The target is the bacterial large ribosomal subunit protein bL21: MFAIIETGGKQIKVEEGQEIFVEKLDVNEGDTFTFDKVLFVGGDSVKVGAPTVEGATVTATVNKQGRGKKITVFTYKRRKNSKRKKGHRQPYTKLTIDKINA

The starting design is an antibody Fv: VH: QVQLQQSGPGLVKPSQTLSLTCGISGDSGNTVYYQWNWLRQSPSRGLEWLGRTYKESSWINDYAVSMKSRITINPDTSRNQFSLQLNSVTPEDTAVYYCARLSVTLDDDGFPIEHVWGRGTLVTVSS VL: QSVLTQPPSASGTPGQRVTISCSGSSSLSGDFSVNWYQQVPGKPPKLLIYYNRARLSGVSDRFSGSKSGTSASLAISGLQSEDEADYYCEAWDSSLKQSVFGGGTKLTVL

Computed backbone of the complex, before any changes:
């Protein structure tokens, strides 16, 4: 089972136990965070949001707040244009996906 | 553009095994989810779902309860195909058989859903 | 066993709104969700509406879906002659892990 969530203006495919890097969230290391913008749940039953799947959430544990890593969430549709940056380190939040609640 | 190509015999004798294959071409590669379905349609039974296969960590098959004792669906990723076997056929299995693929892609503007059908294969079960 | 019931026929005149009902038996699971298909004679079915309300790409906004409990409806507004087709509802039974189709509704445009 997987979900597609929206965070930081990006759509991300997630699975339980997966480590992900997202645009910095206002959270502390060790916190539990809940993604409430679930757009799609895939598995034995497919659920499609209009725009979100009602009642669906993804819970995660905050592992790290950091800077200086390229935060590129690989999606199945690759972005064709690199974004121009001023050469500064990008803030990010690292999380481990705990559970997809669908 | 994704296309499904069905192949298999149009005439099968009673008690034998019906075997069909469905090949895929034109996949654009950004698919984050897909499932492969077999269906059939006849005047007497209408449109019937037979079963599906999809992959998580391994291939998962779901079969219609009425078909479980006779049906097998197998993926063949090396040939970009998947197959249907239906054992012990009777004349009541005469129908147009379809393969269909539900897929989801992930792009910058969303996650478009595609549902593509093969053209259908008429299978007649007769002696 | 799970059953989806549709009226065998429906009709309307060009420009009118038509609805096609789909009623599920109480034995369907609590995750009752409905897909809608259009089938023009001689062609395979085409998915119009997925998961109650989501229109597929290229499907006119004249087509809309709705659901209440174990009952669902497909609405076609601004009826056109090319809408004359068979329409099927489909639901997933999560307890039996199978899909079921309704018997279909033949829509005639008068």
């Amino acid at each position: 089972m997987f979900a597609i969530i929206e965070t930081g203006g990006k759509q991300i495919k997630v699975e339980e136990g997966q480590e992900i890097f997202v645009e910095k969230l206002d959270v502390n290391e060790g916190d539990t965070f809940t993604f409430d913008k679930v757009l799609f749940v895939g598995g034995d039953s497919v659920k499609v949001g209009a725009p979100t799947v009602e009642g669906a959430t993804v819970t995660a544990t905050v592992n790290k707040q950091g800077r200086g890593k390229k935060i590129t969430v690989f999606t199945y549709k690759r972005r064709k244009n690199s974004k121009r940056k001023k050469g500064h380190r990008q803030p990010y939040t690292k999380l481990t996906i705990d559970k997809i609640n669908a | 553009q994704v296309q499904l190509q069905q192949s298999g015999p149009g005439l099968v004798k009673p008690s034998q095994t019906l075997s069909l294959t469905c090949g895929i071409s034109g996949d654009s590669g950004n698919t984050v989810y897909y499932q492969w379905n077999w269906l059939r349609q006849s005047p007497s039974r209408g449109l019937e779902w037979l079963g599906r296969t999809y992959k998580e960590s391994s291939w998962i098959n779901d079969y219609a309860v009425s078909m479980k004792s006779r049906i097998t669906i197998n993926p063949d990723t090396s040939r970009n195909q998947f197959s249907l076997q239906l054992n012990s056929v009777t004349p009541e299995d005469t129908a147009v058989y379809y393969c269909a693929r539900l897929s989801v892609t992930l792009d910058d503007d969303g996650f478009p859903i595609e549902h593509v059908w093969g053209r259908g294969t008429l299978v007649t079960v007769s002696s | 066993q799970s059953v989806l019931t549709q009226p065998p026929s429906a009709s309307g005149t060009p420009g009118q709104r038509v609805t096609i009902s789909c009623s599920g038996s109480s034995s369907l699971s609590g995750d009752f969700s409905v897909n809608w298909y259009q089938q023009v004679p001689g062609k395979p079915p085409k998915l119009l509406i997925y998961y109650n309300r989501a229109r597929l790409s290229g499907v006119s906004d004249r087509f809309s879906g709705s659901k209440s409990g174990t009952s669902a409806s497909l609405a076609i507004s601004g009826l056109q002659s090319e809408d004359e087709a068979d329409y099927y509802c489909e639901a997933w039974d999560s307890s039996l892990k199978q899909s079921v189709f309704g018997g279909g509704t033949k829509l005639t445009v008068l």

Binder residues are labelled HC for heavy chain or LC for light chain, and are numbered sequentially along each chain, not by an antibody scheme. Every structure and outcome here is a model's prediction, and none has been measured.

The site combines a hydrophobic patch on the target's strands, made of Phe2, Ile4, Leu39 and Phe40, with the loop that includes Gly43 through Val48. In the starting model, CDR-H3 lies across Ile4, Leu39 and Phe40, CDR-H1 reaches Phe2 and Lys13, and CDR-H2 meets the N-terminus and Asp44. The light chain covers the target's Val46 to Val48, and LC Lys97 forms a salt bridge with Asp44.

## Mutant 1: LC position 51

The first swap puts aspartate in place of LC Tyr51, a CDR-L2 residue that packs against the target's Lys47 and Val48. The mutant ranks worse than the starting design, which remains the baseline.

The model cannot place it with confidence. A carboxylate might seem a good partner for lysine, but the tyrosine probably serves to cover the valine and the lysine's aliphatic stem, which a short, charged side chain does poorly.

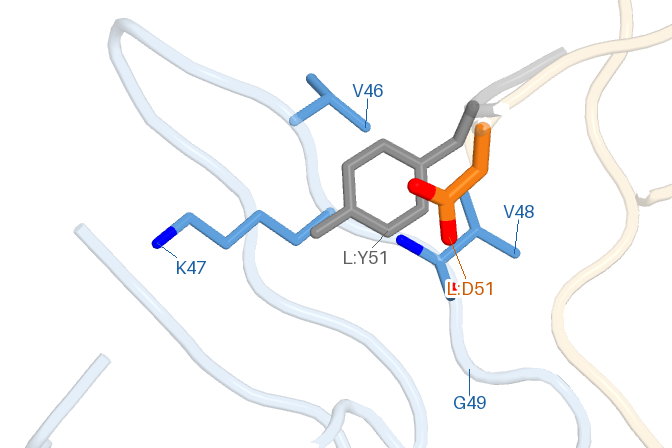
Aspartate in place of LC Tyr51, overlaid on the baseline pose near the target's Val46 to Gly49, with the old side chain gray, the new one orange and target residues blue. These views use one predicted model apiece and draw its polar contacts as dashes; the discussion ignores those that don't recur across predictions.

## Mutant 2: HC position 30

Next comes tyrosine in place of HC Asn30, which sits in CDR-H1 and makes no steady contact with the target. This one ranks far worse.

No reliable pose emerges, and there is no lost contact to blame. The asparagine may help shape the loop that presents HC Val32 and HC Tyr33 to the target.

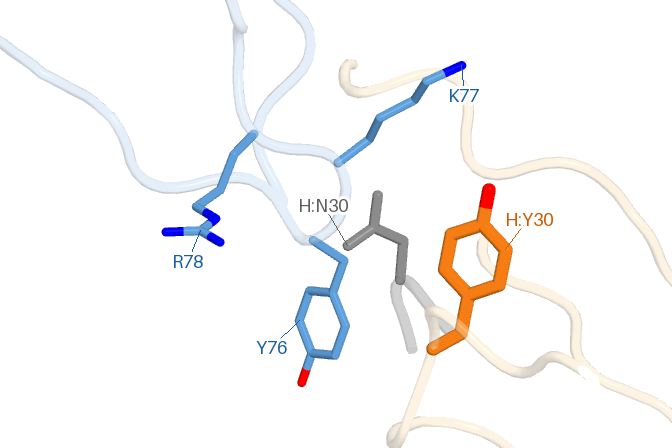
Tyrosine in place of HC Asn30, overlaid on the baseline pose beside the target's Tyr76, Lys77 and Arg78.

## Mutant 3: HC position 29

One residue earlier, phenylalanine goes in place of HC Gly29, which also has no lasting contact with the target. The result ranks far below the baseline.

The docking becomes uncertain, and again the contacts offer no explanation. Glycine allows backbone angles that other residues resist, so a bulky replacement could distort CDR-H1.

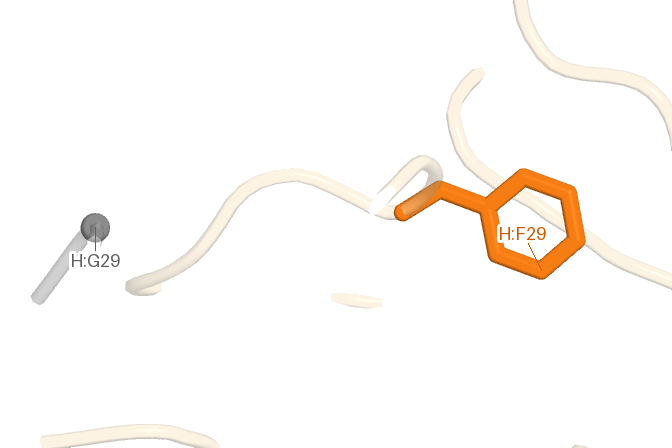
Phenylalanine in place of HC Gly29, overlaid on the baseline pose, with no target residue near enough to draw.

## Mutant 4: HC position 30

This mutant has valine in place of HC Asn30, the CDR-H1 residue without a steady target partner. It ranks far worse, with no dependable pose.

Valine is much smaller than tyrosine, so bulk alone is an unlikely cause. Both swaps remove a polar amide that the loop may rely on.

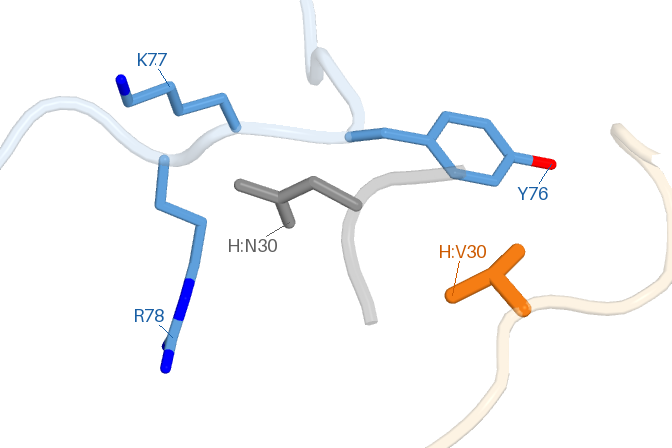
Valine in place of HC Asn30, overlaid on the baseline pose near the target's Tyr76 to Arg78.

## Mutant 5: HC position 107

In CDR-H3, glycine goes in place of HC Asp107, which only grazes the target's Gln11. The ranking is essentially unchanged, and the baseline stays.

Glycine brushes Gln11 just as lightly, suggesting that the aspartate side chain contributes little at this edge of the interface.

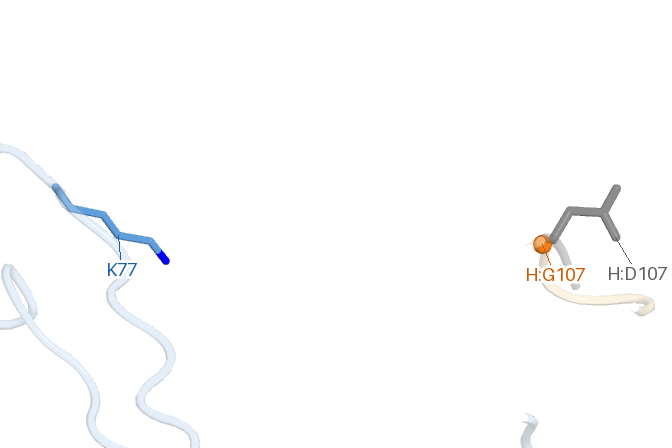
Glycine in place of HC Asp107, shown with the target's Lys77.

## Mutant 6: HC position 33

Here aspartate stands in place of HC Tyr33. This CDR-H1 tyrosine packs against the target's Phe2, Gly42, Gly43 and Val46, and hydrogen-bonds to the Gly43 backbone. The mutant ranks far worse.

The model no longer settles on a pose. Aspartate probably leaves the ring's space unfilled while bringing a charge up against nonpolar side chains.

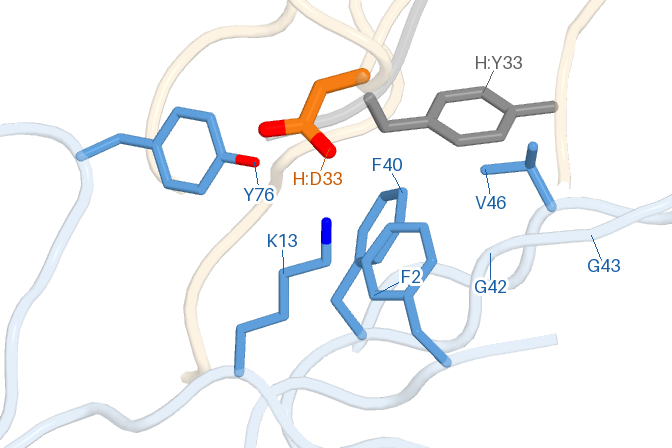
Aspartate in place of HC Tyr33, overlaid on the baseline pose among target residues including Phe2, Phe40, Gly43 and Val46.

## Mutant 7: HC positions 30 and 106, LC position 51

Three swaps come together: tryptophan in place of HC Asn30, threonine in place of HC Leu106 and phenylalanine in place of LC Tyr51. The asparagine has no steady contact, the leucine rests on the target's Ile4, and the tyrosine lies against Lys47 and Val48. The combination ranks far worse.

Its placement is unreliable, and the swaps cannot be separated. Losing HC Asn30 could be enough, given the earlier mutants, though threonine also offers Ile4 less hydrophobic surface.

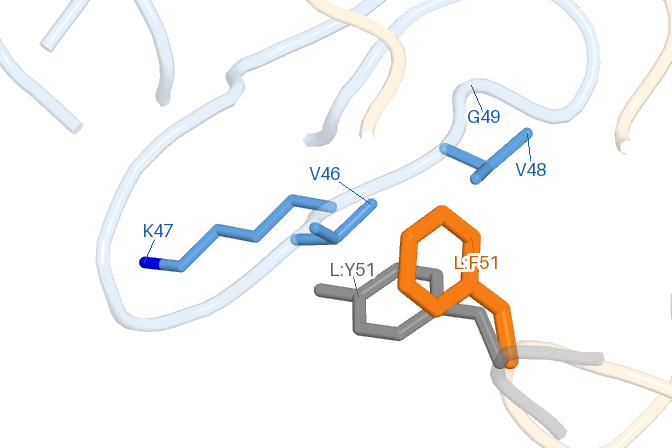
Phenylalanine in place of LC Tyr51, overlaid on the baseline pose by the target's Val46 to Gly49.

## Mutant 8: HC positions 33, 56 and 107

This mutant carries phenylalanine in place of HC Tyr33, tyrosine in place of HC Glu56 and glycine in place of HC Asp107. The original tyrosine contacts the target's Phe2, Gly42, Gly43 and Val46. The glutamate, in CDR-H2, hydrogen-bonds to the Met1 backbone, and the aspartate skims Gln11. Together the swaps rank worse.

There is no trustworthy pose to inspect. The glycine was neutral alone, so suspicion falls on the other two swaps, but neither is isolated.

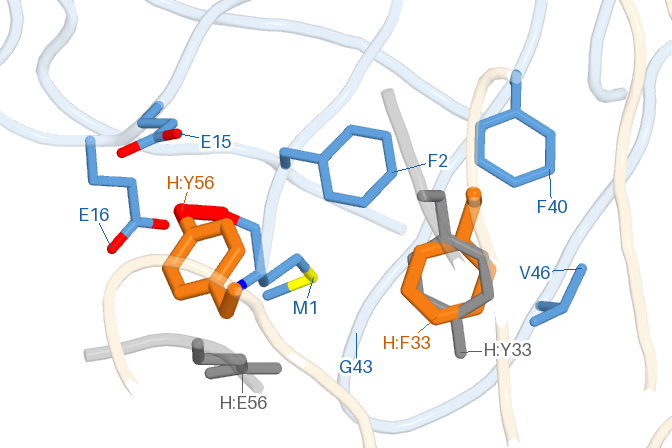
Phenylalanine in place of HC Tyr33 and tyrosine in place of HC Glu56, with target residues including Met1, Phe2, Gly43 and Val46.

## Mutant 9: HC position 33

Serine now goes in place of HC Tyr33, whose ring lies against the target's Phe2, Gly42, Gly43 and Val46. It ranks far worse than the baseline.

The predicted docking is again doubtful. Serine is uncharged, so what it shares with aspartate, a small polar side chain where a large ring sat, is the likelier problem.

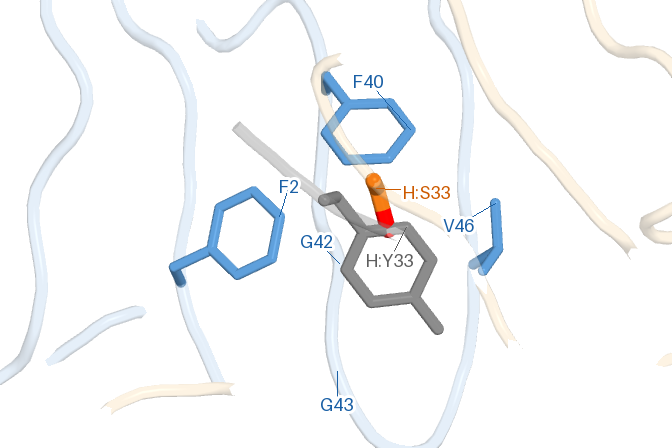
Serine in place of HC Tyr33, with the target's Phe2, Phe40, Gly42, Gly43 and Val46.

## Mutant 10: HC position 30

The swap is leucine in place of HC Asn30, which has no regular contact with the target. The mutant ranks far worse and cannot be positioned with confidence.

Leucine is close to asparagine in size and shape, which strengthens the inference that the amide's polarity or backbone preferences matter to CDR-H1.

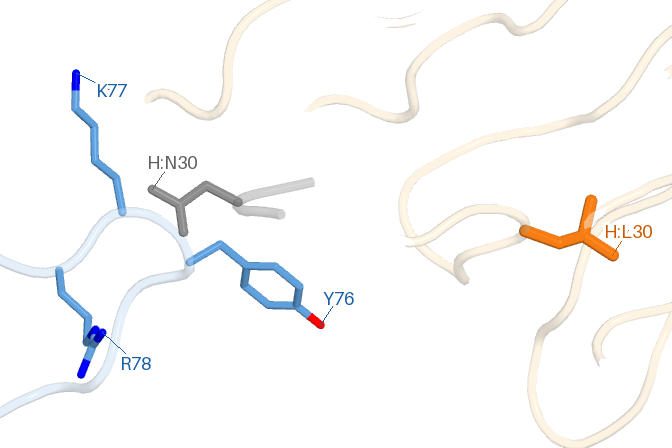
Leucine in place of HC Asn30, overlaid on the baseline pose next to the target's Tyr76, Lys77 and Arg78.

## Mutant 11: HC position 108

Tyrosine goes in place of HC Asp108, a CDR-H3 residue with no consistent target contact. It ranks about level with the baseline and is not kept.

The new ring makes only glancing contact with the target's Gln11. Like its neighbour, this position seems too peripheral to matter much.

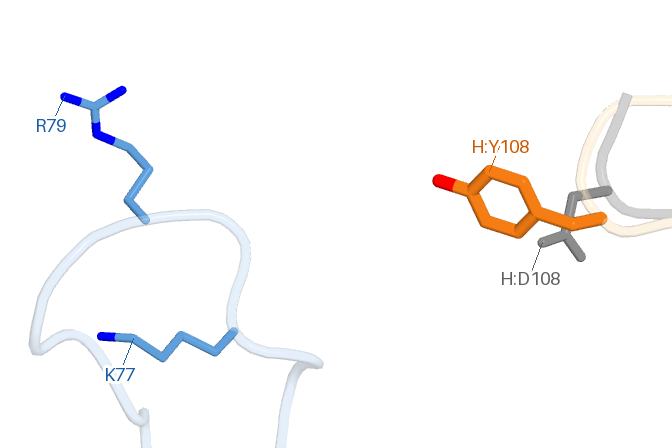
Tyrosine in place of HC Asp108, shown with the target's Lys77 and Arg79.

## Mutant 12: HC positions 33, 56 and 112

This combination has tryptophan in place of HC Tyr33, phenylalanine in place of HC Glu56 and serine in place of HC Pro112. The tyrosine packs around the target's Phe2 and Val46 and bonds to the Gly43 backbone, the glutamate bonds to the Met1 backbone, and the CDR-H3 proline has no steady contact. The mutant ranks better, and all three swaps enter the baseline.

HC Trp33 packs on the target's Phe2 and Val46, HC Phe56 covers Met1, Phe2 and Gly43, and HC Ser112 makes no steady contact. Elsewhere, HC Leu106 reaches Ile12, HC Phe111 gains a backbone hydrogen bond to Gln11, and LC Trp92 hydrogen-bonds to Ser45.

The hydrogen bonds from the old tyrosine and glutamate appear dispensable in this setting. More nonpolar cover around Phe2 is a plausible gain, but no single swap can take the credit, especially as mutant 8 also had rings at both positions.

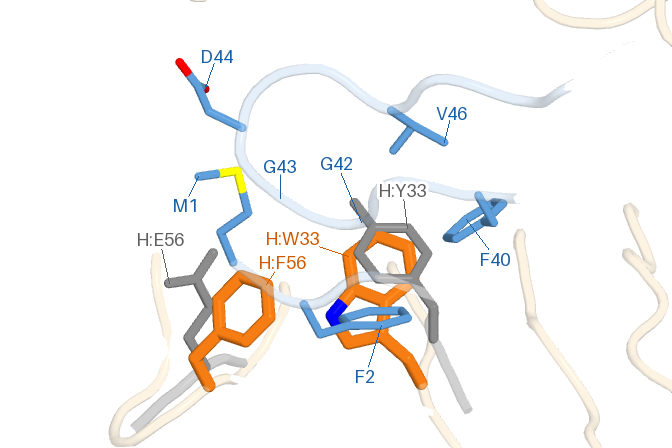
Tryptophan in place of HC Tyr33 and phenylalanine in place of HC Glu56, with target residues including Met1, Phe2, Gly43 and Val46.

## Mutant 13: HC position 56

On the new baseline, methionine goes in place of HC Phe56, which lies against the target's Met1, Phe2 and Gly43. This ranks better and is carried forward.

The methionine still packs on Met1 and Phe2. HC Tyr54 picks up a hydrogen bond to the target's Asp44 backbone, while the bond from HC Phe111 to Gln11 disappears. A flexible hydrophobic chain may fit the N-terminus more easily than a rigid ring.

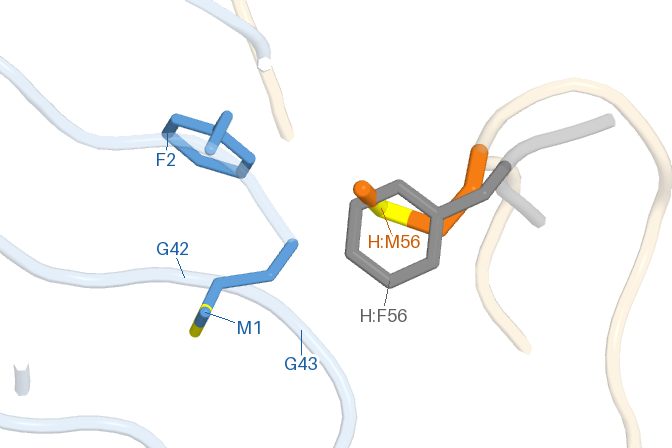
Methionine in place of HC Phe56, with the target's Met1, Phe2, Gly42 and Gly43.

## Mutant 14: LC position 50

Isoleucine goes in place of LC Tyr50, a framework residue just before CDR-L2 that touches the target's Val46 and Val48. Ranking better, this mutant becomes the baseline.

The isoleucine packs on Val48 alone, and LC Arg53 now reaches the target's Ala50. The contact of HC Leu102 with Val46 is lost, as is the bond from LC Trp92 to Ser45. With these losses the contacts do not fully explain the gain, but a smaller side chain may let CDR-L2 settle closer to the target loop.

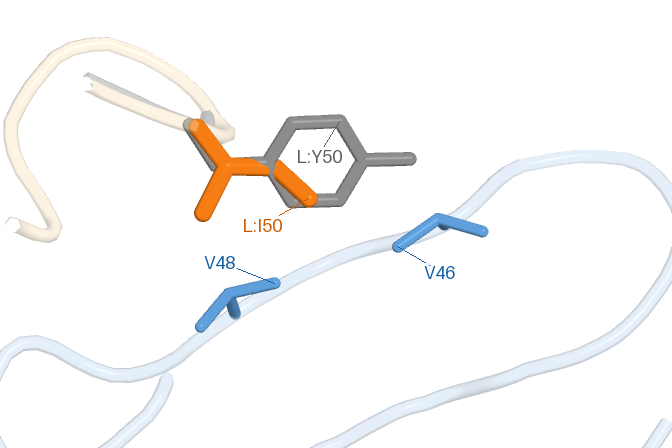
Isoleucine in place of LC Tyr50, with the target's Val46 and Val48.

## Mutant 15: HC position 113

Leucine goes in place of HC Ile113, a CDR-H3 residue that packs against the target's Phe40 and Val48. The ranking holds about steady, so the isoleucine stays.

Leucine touches the same residues, and either isomer seems to suit the spot. HC Arg52 trades its salt bridge with the target's Asp44 for packing, while HC Asp62 no longer sits close to that like charge. These shifts may offset each other.

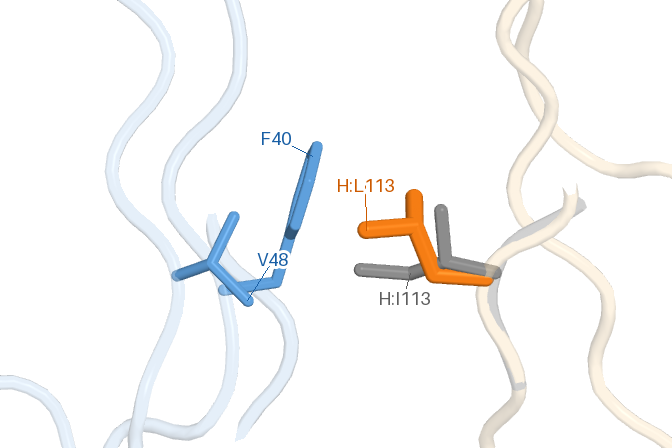
Leucine in place of HC Ile113, with the target's Phe40 and Val48.

## The resulting design

The best design overall is mutant 14: VH: QVQLQQSGPGLVKPSQTLSLTCGISGDSGNTVWYQWNWLRQSPSRGLEWLGRTYKMSSWINDYAVSMKSRITINPDTSRNQFSLQLNSVTPEDTAVYYCARLSVTLDDDGFSIEHVWGRGTLVTVSS VL: QSVLTQPPSASGTPGQRVTISCSGSSSLSGDFSVNWYQQVPGKPPKLLIIYNRARLSGVSDRFSGSKSGTSASLAISGLQSEDEADYYCEAWDSSLKQSVFGGGTKLTVL

It differs from the start by HC Trp33, HC Met56, HC Ser112 and LC Ile50. It ranks far better than the starting design, and its interface is predicted with confidence.

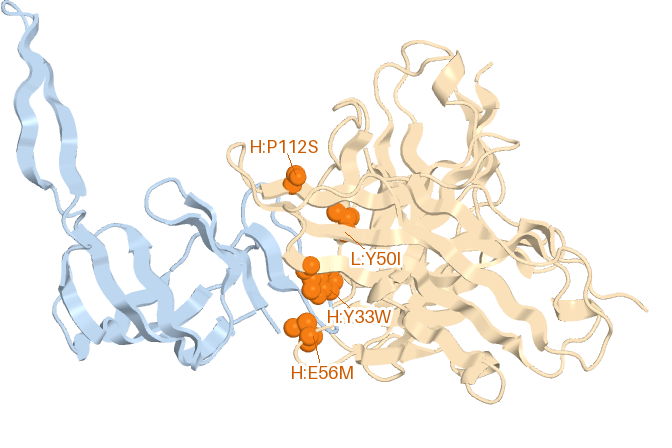
The whole final complex, with the target pale blue, the binder pale orange and the side chains that differ from the start as orange spheres.

## What bL21 asks of a binder

The predictions favor hydrophobic cover over the target's strands and adjoining loop. HC position 33 suits a large aromatic, here tryptophan against the target's Phe2, Phe40 and Val46, and HC position 56 suits a flexible nonpolar chain over Met1 and Phe2. HC Val104, HC Leu106, HC Phe111 and HC Ile113 together cover the target's Ile4, Leu39 and Phe40. The target's Val48 is best met by a compact aliphatic residue at LC position 50, with the ring of LC Tyr51 beside it.

Polar contacts complete the modelled interface, though no swap tests them directly. HC Arg52 and LC Lys97 pair with the target's Asp44, HC Val32 makes a backbone hydrogen bond to Lys13, and LC Arg53 bonds to the Ala50 backbone.

The predictions disfavor small polar residues at HC position 33, aspartate at LC position 51, and hydrophobic replacements for HC Gly29 or HC Asn30, even though neither steadily touches the target. The swaps tried at HC positions 107 and 108 make little difference.